Biochemist: The target is an integrase from Gammaproteobacteria: MVSLSVNITNAAVISALIRAETLIMFLSAKGVQVKSVSLRHAQPVIRIARHAWCDEIKKQGRARFDHTGNDRFGRFRQGVYLDESGCRVVWSESIH

The starting antibody Fv, with its heavy (HC) and light (LC) chains each numbered sequentially, is: VH: EVQLVQSGAEVKKPGSSVKVSCKASGGSFSNSYISWVRQAPGQGLEWMGGIIVGYDVTNYAQKFQGRVTITADESTSTAYMELSSLRSEDTAVYYCARANFGSFTLIDSWGQGTLVTVSS VL: NFMLTQPHSVSESPGKTVTISCTRSSGDIRINSVYWYQQRPGSAPTTVIYRNDKRSSGVPDRFSGSIDSSSNSASLTISGLKTEDEADYYCQSFDNSLAHYVFGGGTKLTVL

Structural biologist: Every structure and every effect on binding here is a computed prediction, not a measurement.

Biochemist: What does HC G102->R, in CDR-H3, do?

Structural biologist: Predicted binding is greatly improved. Glycine only grazes the target's D83, E84 and S85. Arginine lies against target helix residues T22 and F26, forms a salt bridge with D83 and shares a backbone hydrogen bond with S85. Its long stem and charged tip probably suit this meeting of nonpolar and acidic surfaces. Nearby, HC S103 gains a hydrogen bond to target E84, while HC T105 loses its backbone-to-backbone bond there. This candidate becomes the parent.

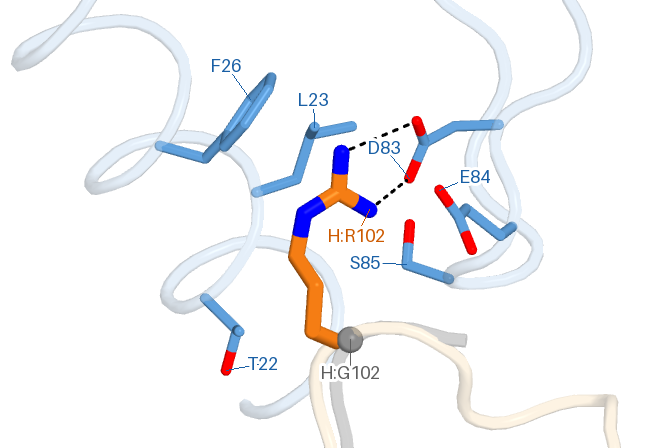
HC G102->R, with the old side chain gray, the new one orange and target residues, including T22, F26 and D83, blue. Throughout, dashed lines are the polar contacts of just the one model drawn; only those that persist from model to model count as bonds in the text.

Biochemist: How does LC S33->Y, in CDR-L1, compare with that parent?

Structural biologist: It is predicted to be beneficial. Serine hardly reaches target L82, whereas tyrosine covers L82, D83 and E84 and hydrogen bonds to the L82 backbone, apparently filling space along this stretch. HC T105 regains its backbone bond to target E84, and HC S103 loses its bond. The mutation is carried forward.

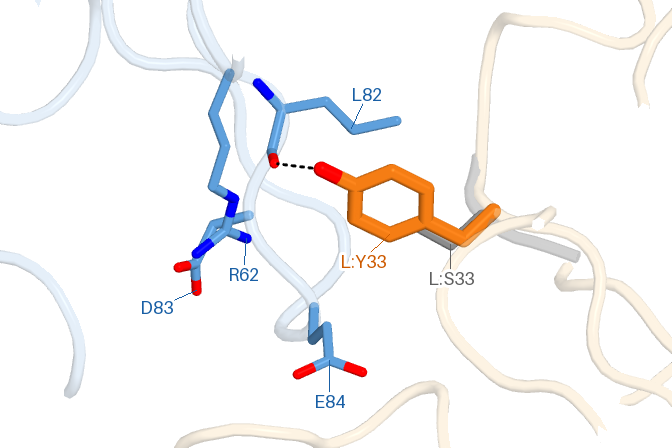
LC S33->Y beside target L82, D83 and E84.

Biochemist: What about HC Y55->F in CDR-H2, with HC R102->Y and LC I31->W?

Structural biologist: Predicted binding is reduced, so the parent stays. HC F55 still contacts target I18. HC Y102 keeps target T22 but loses F26, the D83 salt bridge and the S85 bond. LC W31 retains a backbone bond to target Q43, though not to R88. Losing the charge pair may matter, but the mutations cannot be separated.

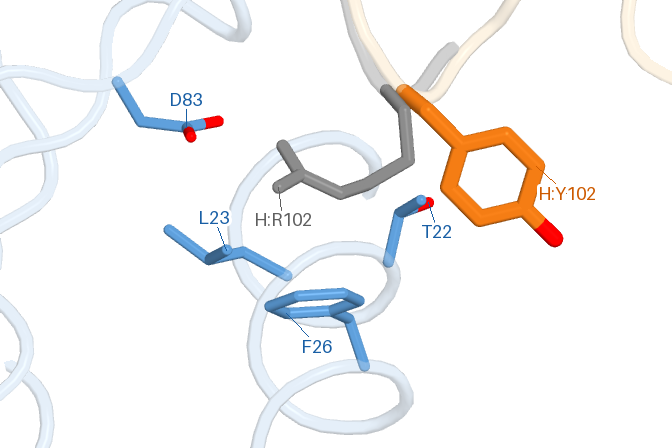
HC R102->Y near target T22, F26 and D83.

Biochemist: And the framework mutation LC Y50->R?

Structural biologist: That is predicted to be neutral and is not kept. Tyrosine only brushes target E84; arginine forms a salt bridge with it, and LC Y35 also settles against it. These contacts don't explain the lack of benefit.

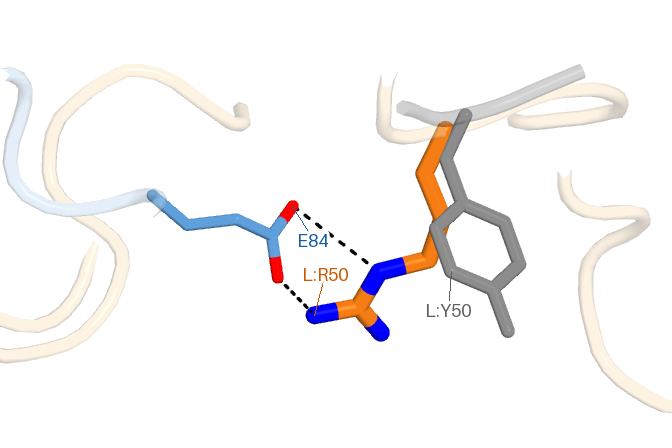
LC Y50->R beside target E84.

Biochemist: Suppose a candidate combines HC R102->E, HC T105->L and LC I31->R.

Structural biologist: It is predicted to be strongly deleterious, and is dropped. No reliable binding arrangement emerges, so its contacts are unknown. Judging from the parent, glutamate could repel target D83, leucine lacks the hydroxyl that bonds to target E84's backbone, and LC R31 would bring positive charge near target R88. Any of these might contribute.

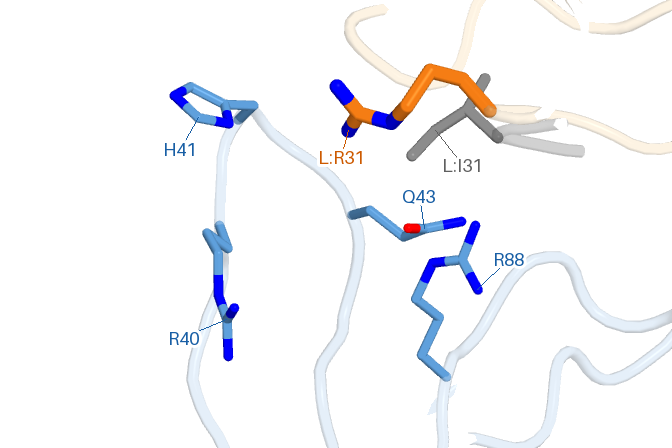
LC I31->R laid onto the parent's pose, near target R40, Q43 and R88.

Biochemist: What happens with HC T105->H alone?

Structural biologist: Predicted binding is sharply reduced. Threonine rests against target E84 and holds its backbone through both main chain and hydroxyl. Histidine loses those bonds and merely skims the area. LC Y33 also loses contact with target D83, and LC F94 with target R19. The ring probably fits poorly here and disturbs its neighbours, so threonine stays.

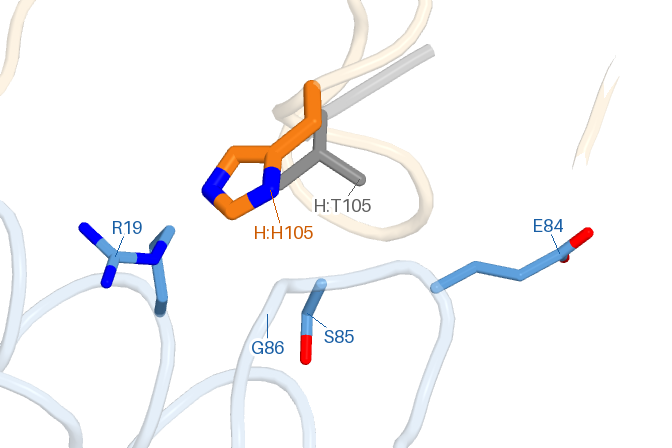
HC T105->H among target R19, E84, S85 and G86.

Biochemist: In CDR-L3, how does LC F94->H fare?

Structural biologist: The mutation is predicted to be deleterious and is left behind. Phenylalanine leans on target R19, which histidine scarcely reaches. HC R102's bond to target S85 and LC Y33's contact with target D83 also go. A larger, nonpolar aromatic face may be the better partner for that arginine.

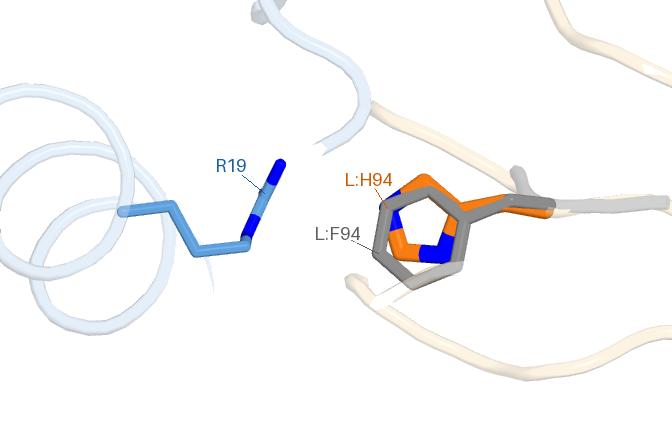
LC F94->H next to target R19.

Biochemist: And LC L98->W, in the same loop?

Structural biologist: Predicted binding is greatly reduced, so leucine remains. It sits at the fringe of target A12, while the tryptophan candidate cannot be placed with confidence. The bulky ring might crowd the target helix, but no dependable contacts confirm that.

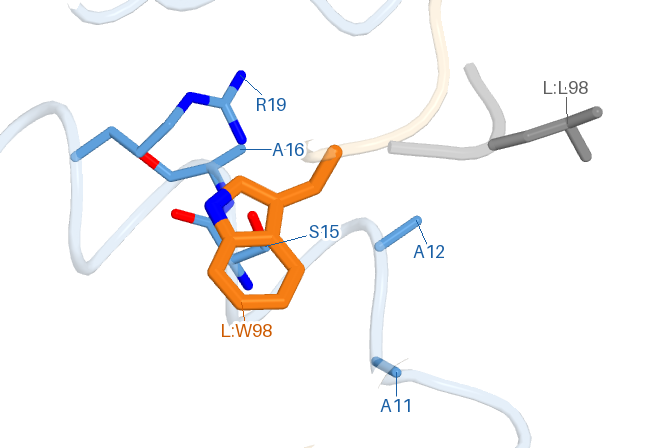
LC L98->W laid onto the parent's pose, near target A12, S15 and A16.

Biochemist: What comes of HC F101->L, HC L106->R and LC I31->T together?

Structural biologist: Predicted binding is improved, and all three enter the parent. HC R106 lies against target E84 and forms a salt bridge where leucine made only glancing contact. HC L101 loosens phenylalanine's contact with target T22. LC T31 keeps the backbone bonds to target Q43 and R88, without isoleucine's packing against Q43. HC V57 loses target A11, and HC R102 its S85 bond. The new salt bridge is a plausible contributor, but no candidate isolates it.

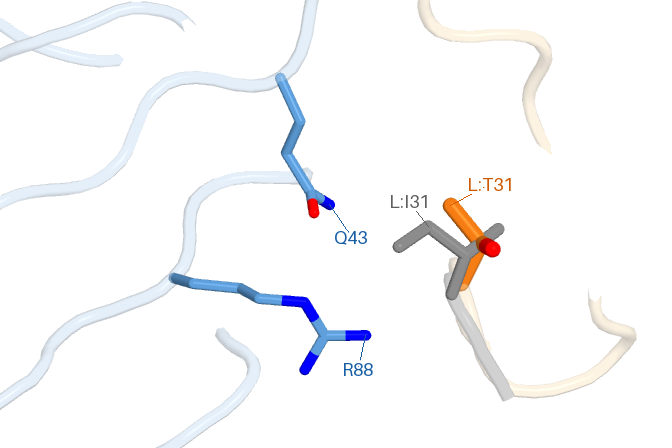
LC I31->T with target Q43 and R88.

Biochemist: Does HC V57->I, in CDR-H2, change anything?

Structural biologist: Predicted binding is essentially unchanged. Both side chains meet target I14, and the extra carbon finds no new partner. Valine stays.

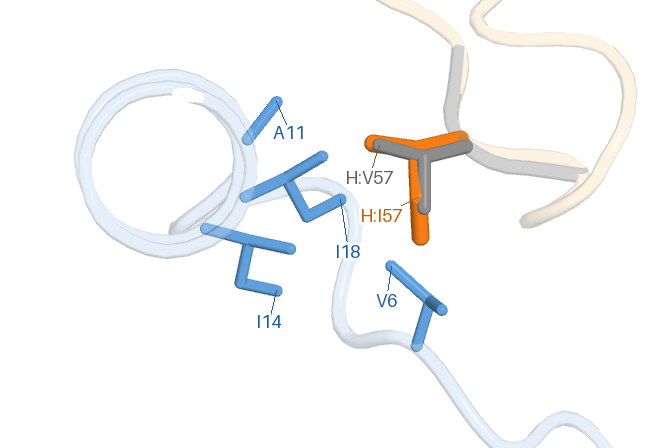
HC V57->I near target V6, A11, I14 and I18.

Biochemist: How about LC T31->D?

Structural biologist: It is predicted to be neutral, so the parent keeps threonine. The backbone bond to target Q43 survives and the one to R88 goes, with no salt bridge replacing it. This position seems to work mainly through its backbone.

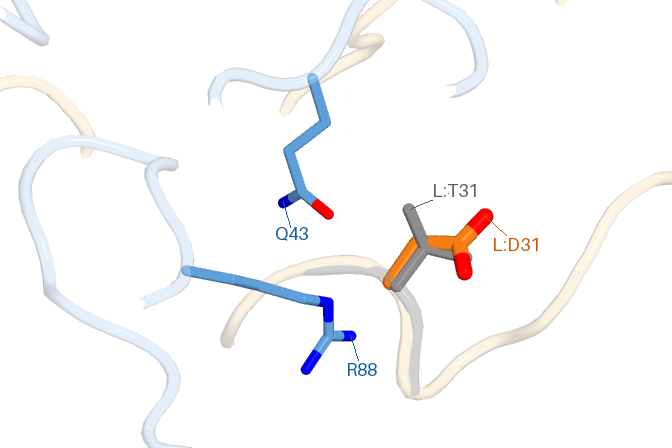
LC T31->D beside target Q43 and R88.

Biochemist: Take HC T105->S with LC F94->H and LC N96->W.

Structural biologist: That combination is predicted to be deleterious and is not adopted. HC S105 preserves the hydrogen bonds to target E84 but loses threonine's packing, and LC H94 lets go of target R19. LC W96 trades target A42 for R19, S85 and G86 while keeping Q43. Elsewhere, HC N59 loses target A11, and LC R30 and T31 lose backbone bonds to target R88 and Q43, respectively. LC F94->H is unfavorable alone, so it probably contributes.

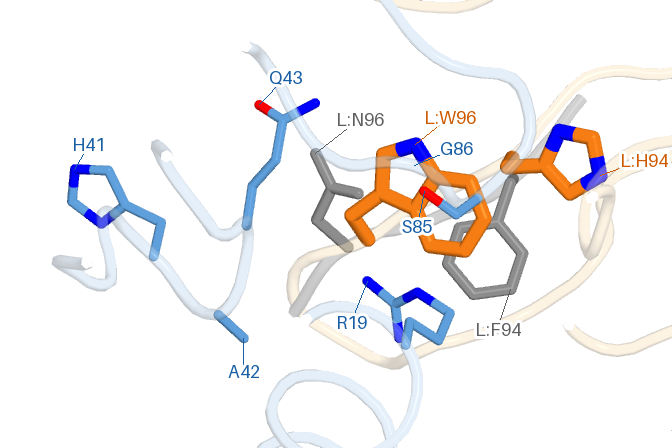
LC N96->W and LC F94->H around target R19, A42, Q43 and S85.

Biochemist: Within CDR-H3, what about HC R102->K, F104->I and T105->A?

Structural biologist: Predicted binding is much reduced, and the parent stands. Lysine touches target T22 and F26 but misses the D83 salt bridge. Isoleucine preserves phenylalanine's contacts with target R19, S85 and E84, while alanine keeps only the main-chain bond to E84. HC L101 and S103 gain contacts, but HC N59, LC Y33 and LC N96 each lose some. A looser hold on target D83 and E84 may underlie the result.

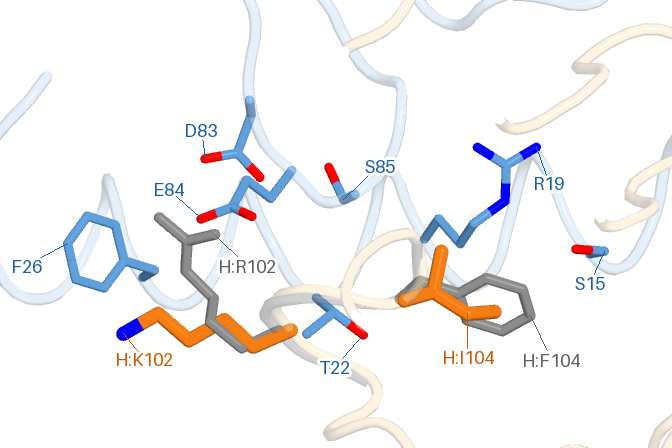
HC R102->K and HC F104->I with target R19, T22, F26 and D83.

Biochemist: And if HC R102->K comes with HC D56->G and LC R30->G?

Structural biologist: Then predicted binding is about the same, and the parent is retained. Here lysine does bridge to target D83, while contacting L23 and F26 and bonding to the S85 backbone. HC G56 swaps a faint contact with target L4 for one with V6. LC G30 removes a positive charge near target R64 and keeps the backbone bond to R88. Lysine seems acceptable when the bridge survives, although the mutations could offset one another.

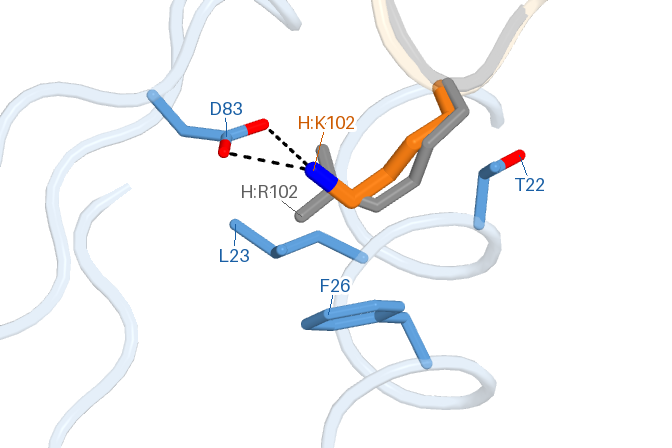
HC R102->K near target T22, L23, F26 and D83.

Biochemist: What is the effect of LC F94->D?

Structural biologist: Predicted binding is reduced, so phenylalanine stays. Aspartate replaces the ring's packing with a salt bridge to target R19, and LC N96 gains a hydrogen bond to R19 too. Those bonds may not repay the lost aromatic contact and the cost of stripping water from a carboxylate.

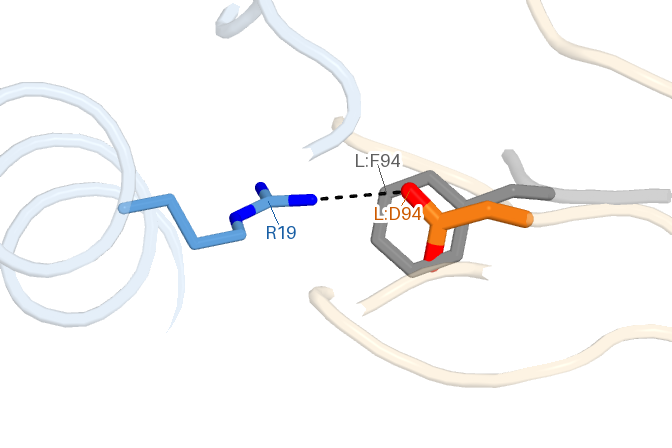
LC F94->D beside target R19.

Biochemist: How does HC D56->N fare in CDR-H2?

Structural biologist: It is predicted to be neutral and is not carried forward. Aspartate grazes target L4, whereas asparagine hydrogen bonds to target S3. A bond so near the chain's end may add little, perhaps because water competes for it.

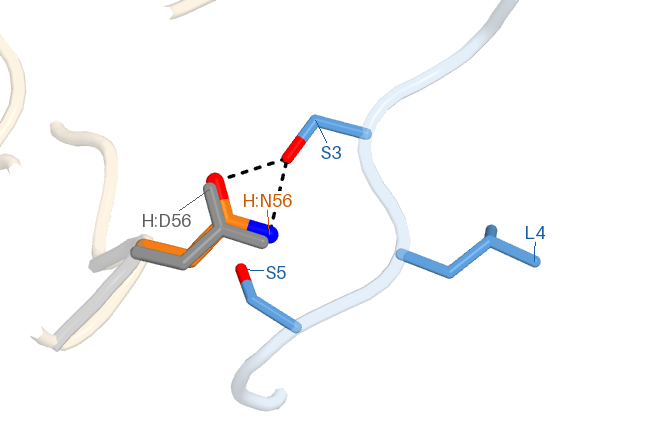
HC D56->N alongside target S3, L4 and S5.

Biochemist: What about HC L101->Y, R102->K and F104->A?

Structural biologist: Together they are predicted to be deleterious, leaving the parent in place. Tyrosine gains contact with target T22, but lysine keeps only T22, losing F26 and D83. Alanine retains target R19 and the E84 backbone bond while giving up S85. HC S103 also meets target E84. The losses apparently outweigh the gains, though no single mutation can be blamed.

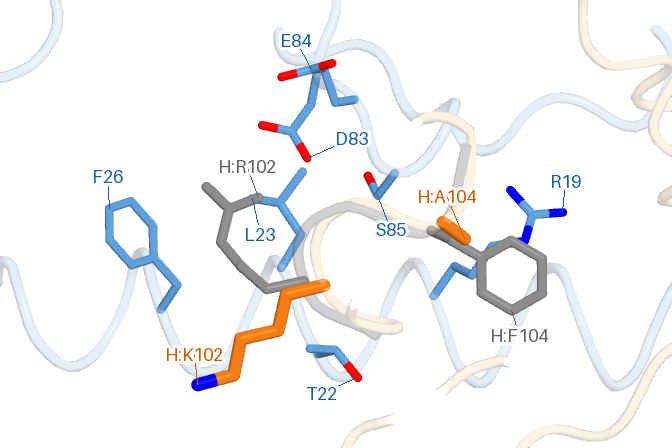
HC R102->K and HC F104->A among target R19, T22, D83 and S85.

Biochemist: And HC Y33->V in CDR-H1, with LC R30->G and, in CDR-L2, LC S56->A?

Structural biologist: Predicted binding is effectively unchanged, so none is kept. Neither HC position 33 nor LC position 56 steadily touches the target, before or after. LC G30 again keeps the backbone bond to target R88 while shedding the charge near R64, and HC L101 gains contact with target I18. The LC R30 side chain appears dispensable.

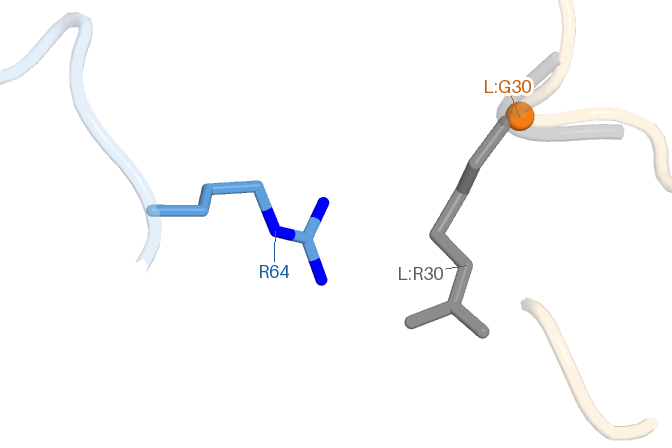
LC R30->G near target R64.

Biochemist: Which candidate is best overall?

Structural biologist: The one carrying HC F101->L, G102->R and L106->R with LC I31->T and S33->Y. Its predicted binding is greatly improved over the start, and its interface is modelled with confidence. Its sequence is: VH: EVQLVQSGAEVKKPGSSVKVSCKASGGSFSNSYISWVRQAPGQGLEWMGGIIVGYDVTNYAQKFQGRVTITADESTSTAYMELSSLRSEDTAVYYCARANLRSFTRIDSWGQGTLVTVSS VL: NFMLTQPHSVSESPGKTVTISCTRSSGDIRTNYVYWYQQRPGSAPTTVIYRNDKRSSGVPDRFSGSIDSSSNSASLTISGLKTEDEADYYCQSFDNSLAHYVFGGGTKLTVL

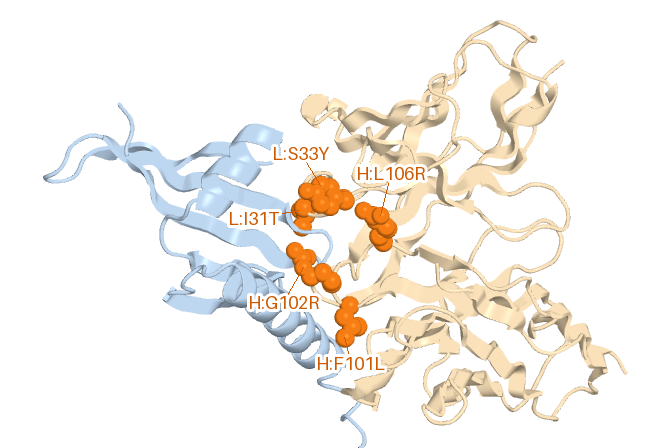
The whole final complex, with the target pale blue, the binder pale orange and side chains that differ from the start as orange spheres.

Biochemist: So what does this target want from a binder?

Structural biologist: The predictions favor a close hold on the target's acidic stretch from L82 to S85. HC position 102 is best served by a long, positive side chain reaching both target F26 and D83. Small, hydroxyl-bearing HC T105 suits the backbone of target E84, and LC Y33 lays a hydrogen-bonding ring along the same stretch. HC F104, HC R106 and LC Y35 also engage it, though their separate contributions are untested. Against target R19, phenylalanine is favored at LC position 94.

Around that core, HC I52, Y55 and V57 supply nonpolar contact with the target helix, while LC positions 30 and 31 bond through their backbones and seem more tolerant. The predictions disfavor combinations that lose the salt bridge to target D83, bulky rings at HC position 105 or LC position 98, and polar replacements for LC F94. An added salt bridge or hydrogen bond does not by itself ensure better predicted binding.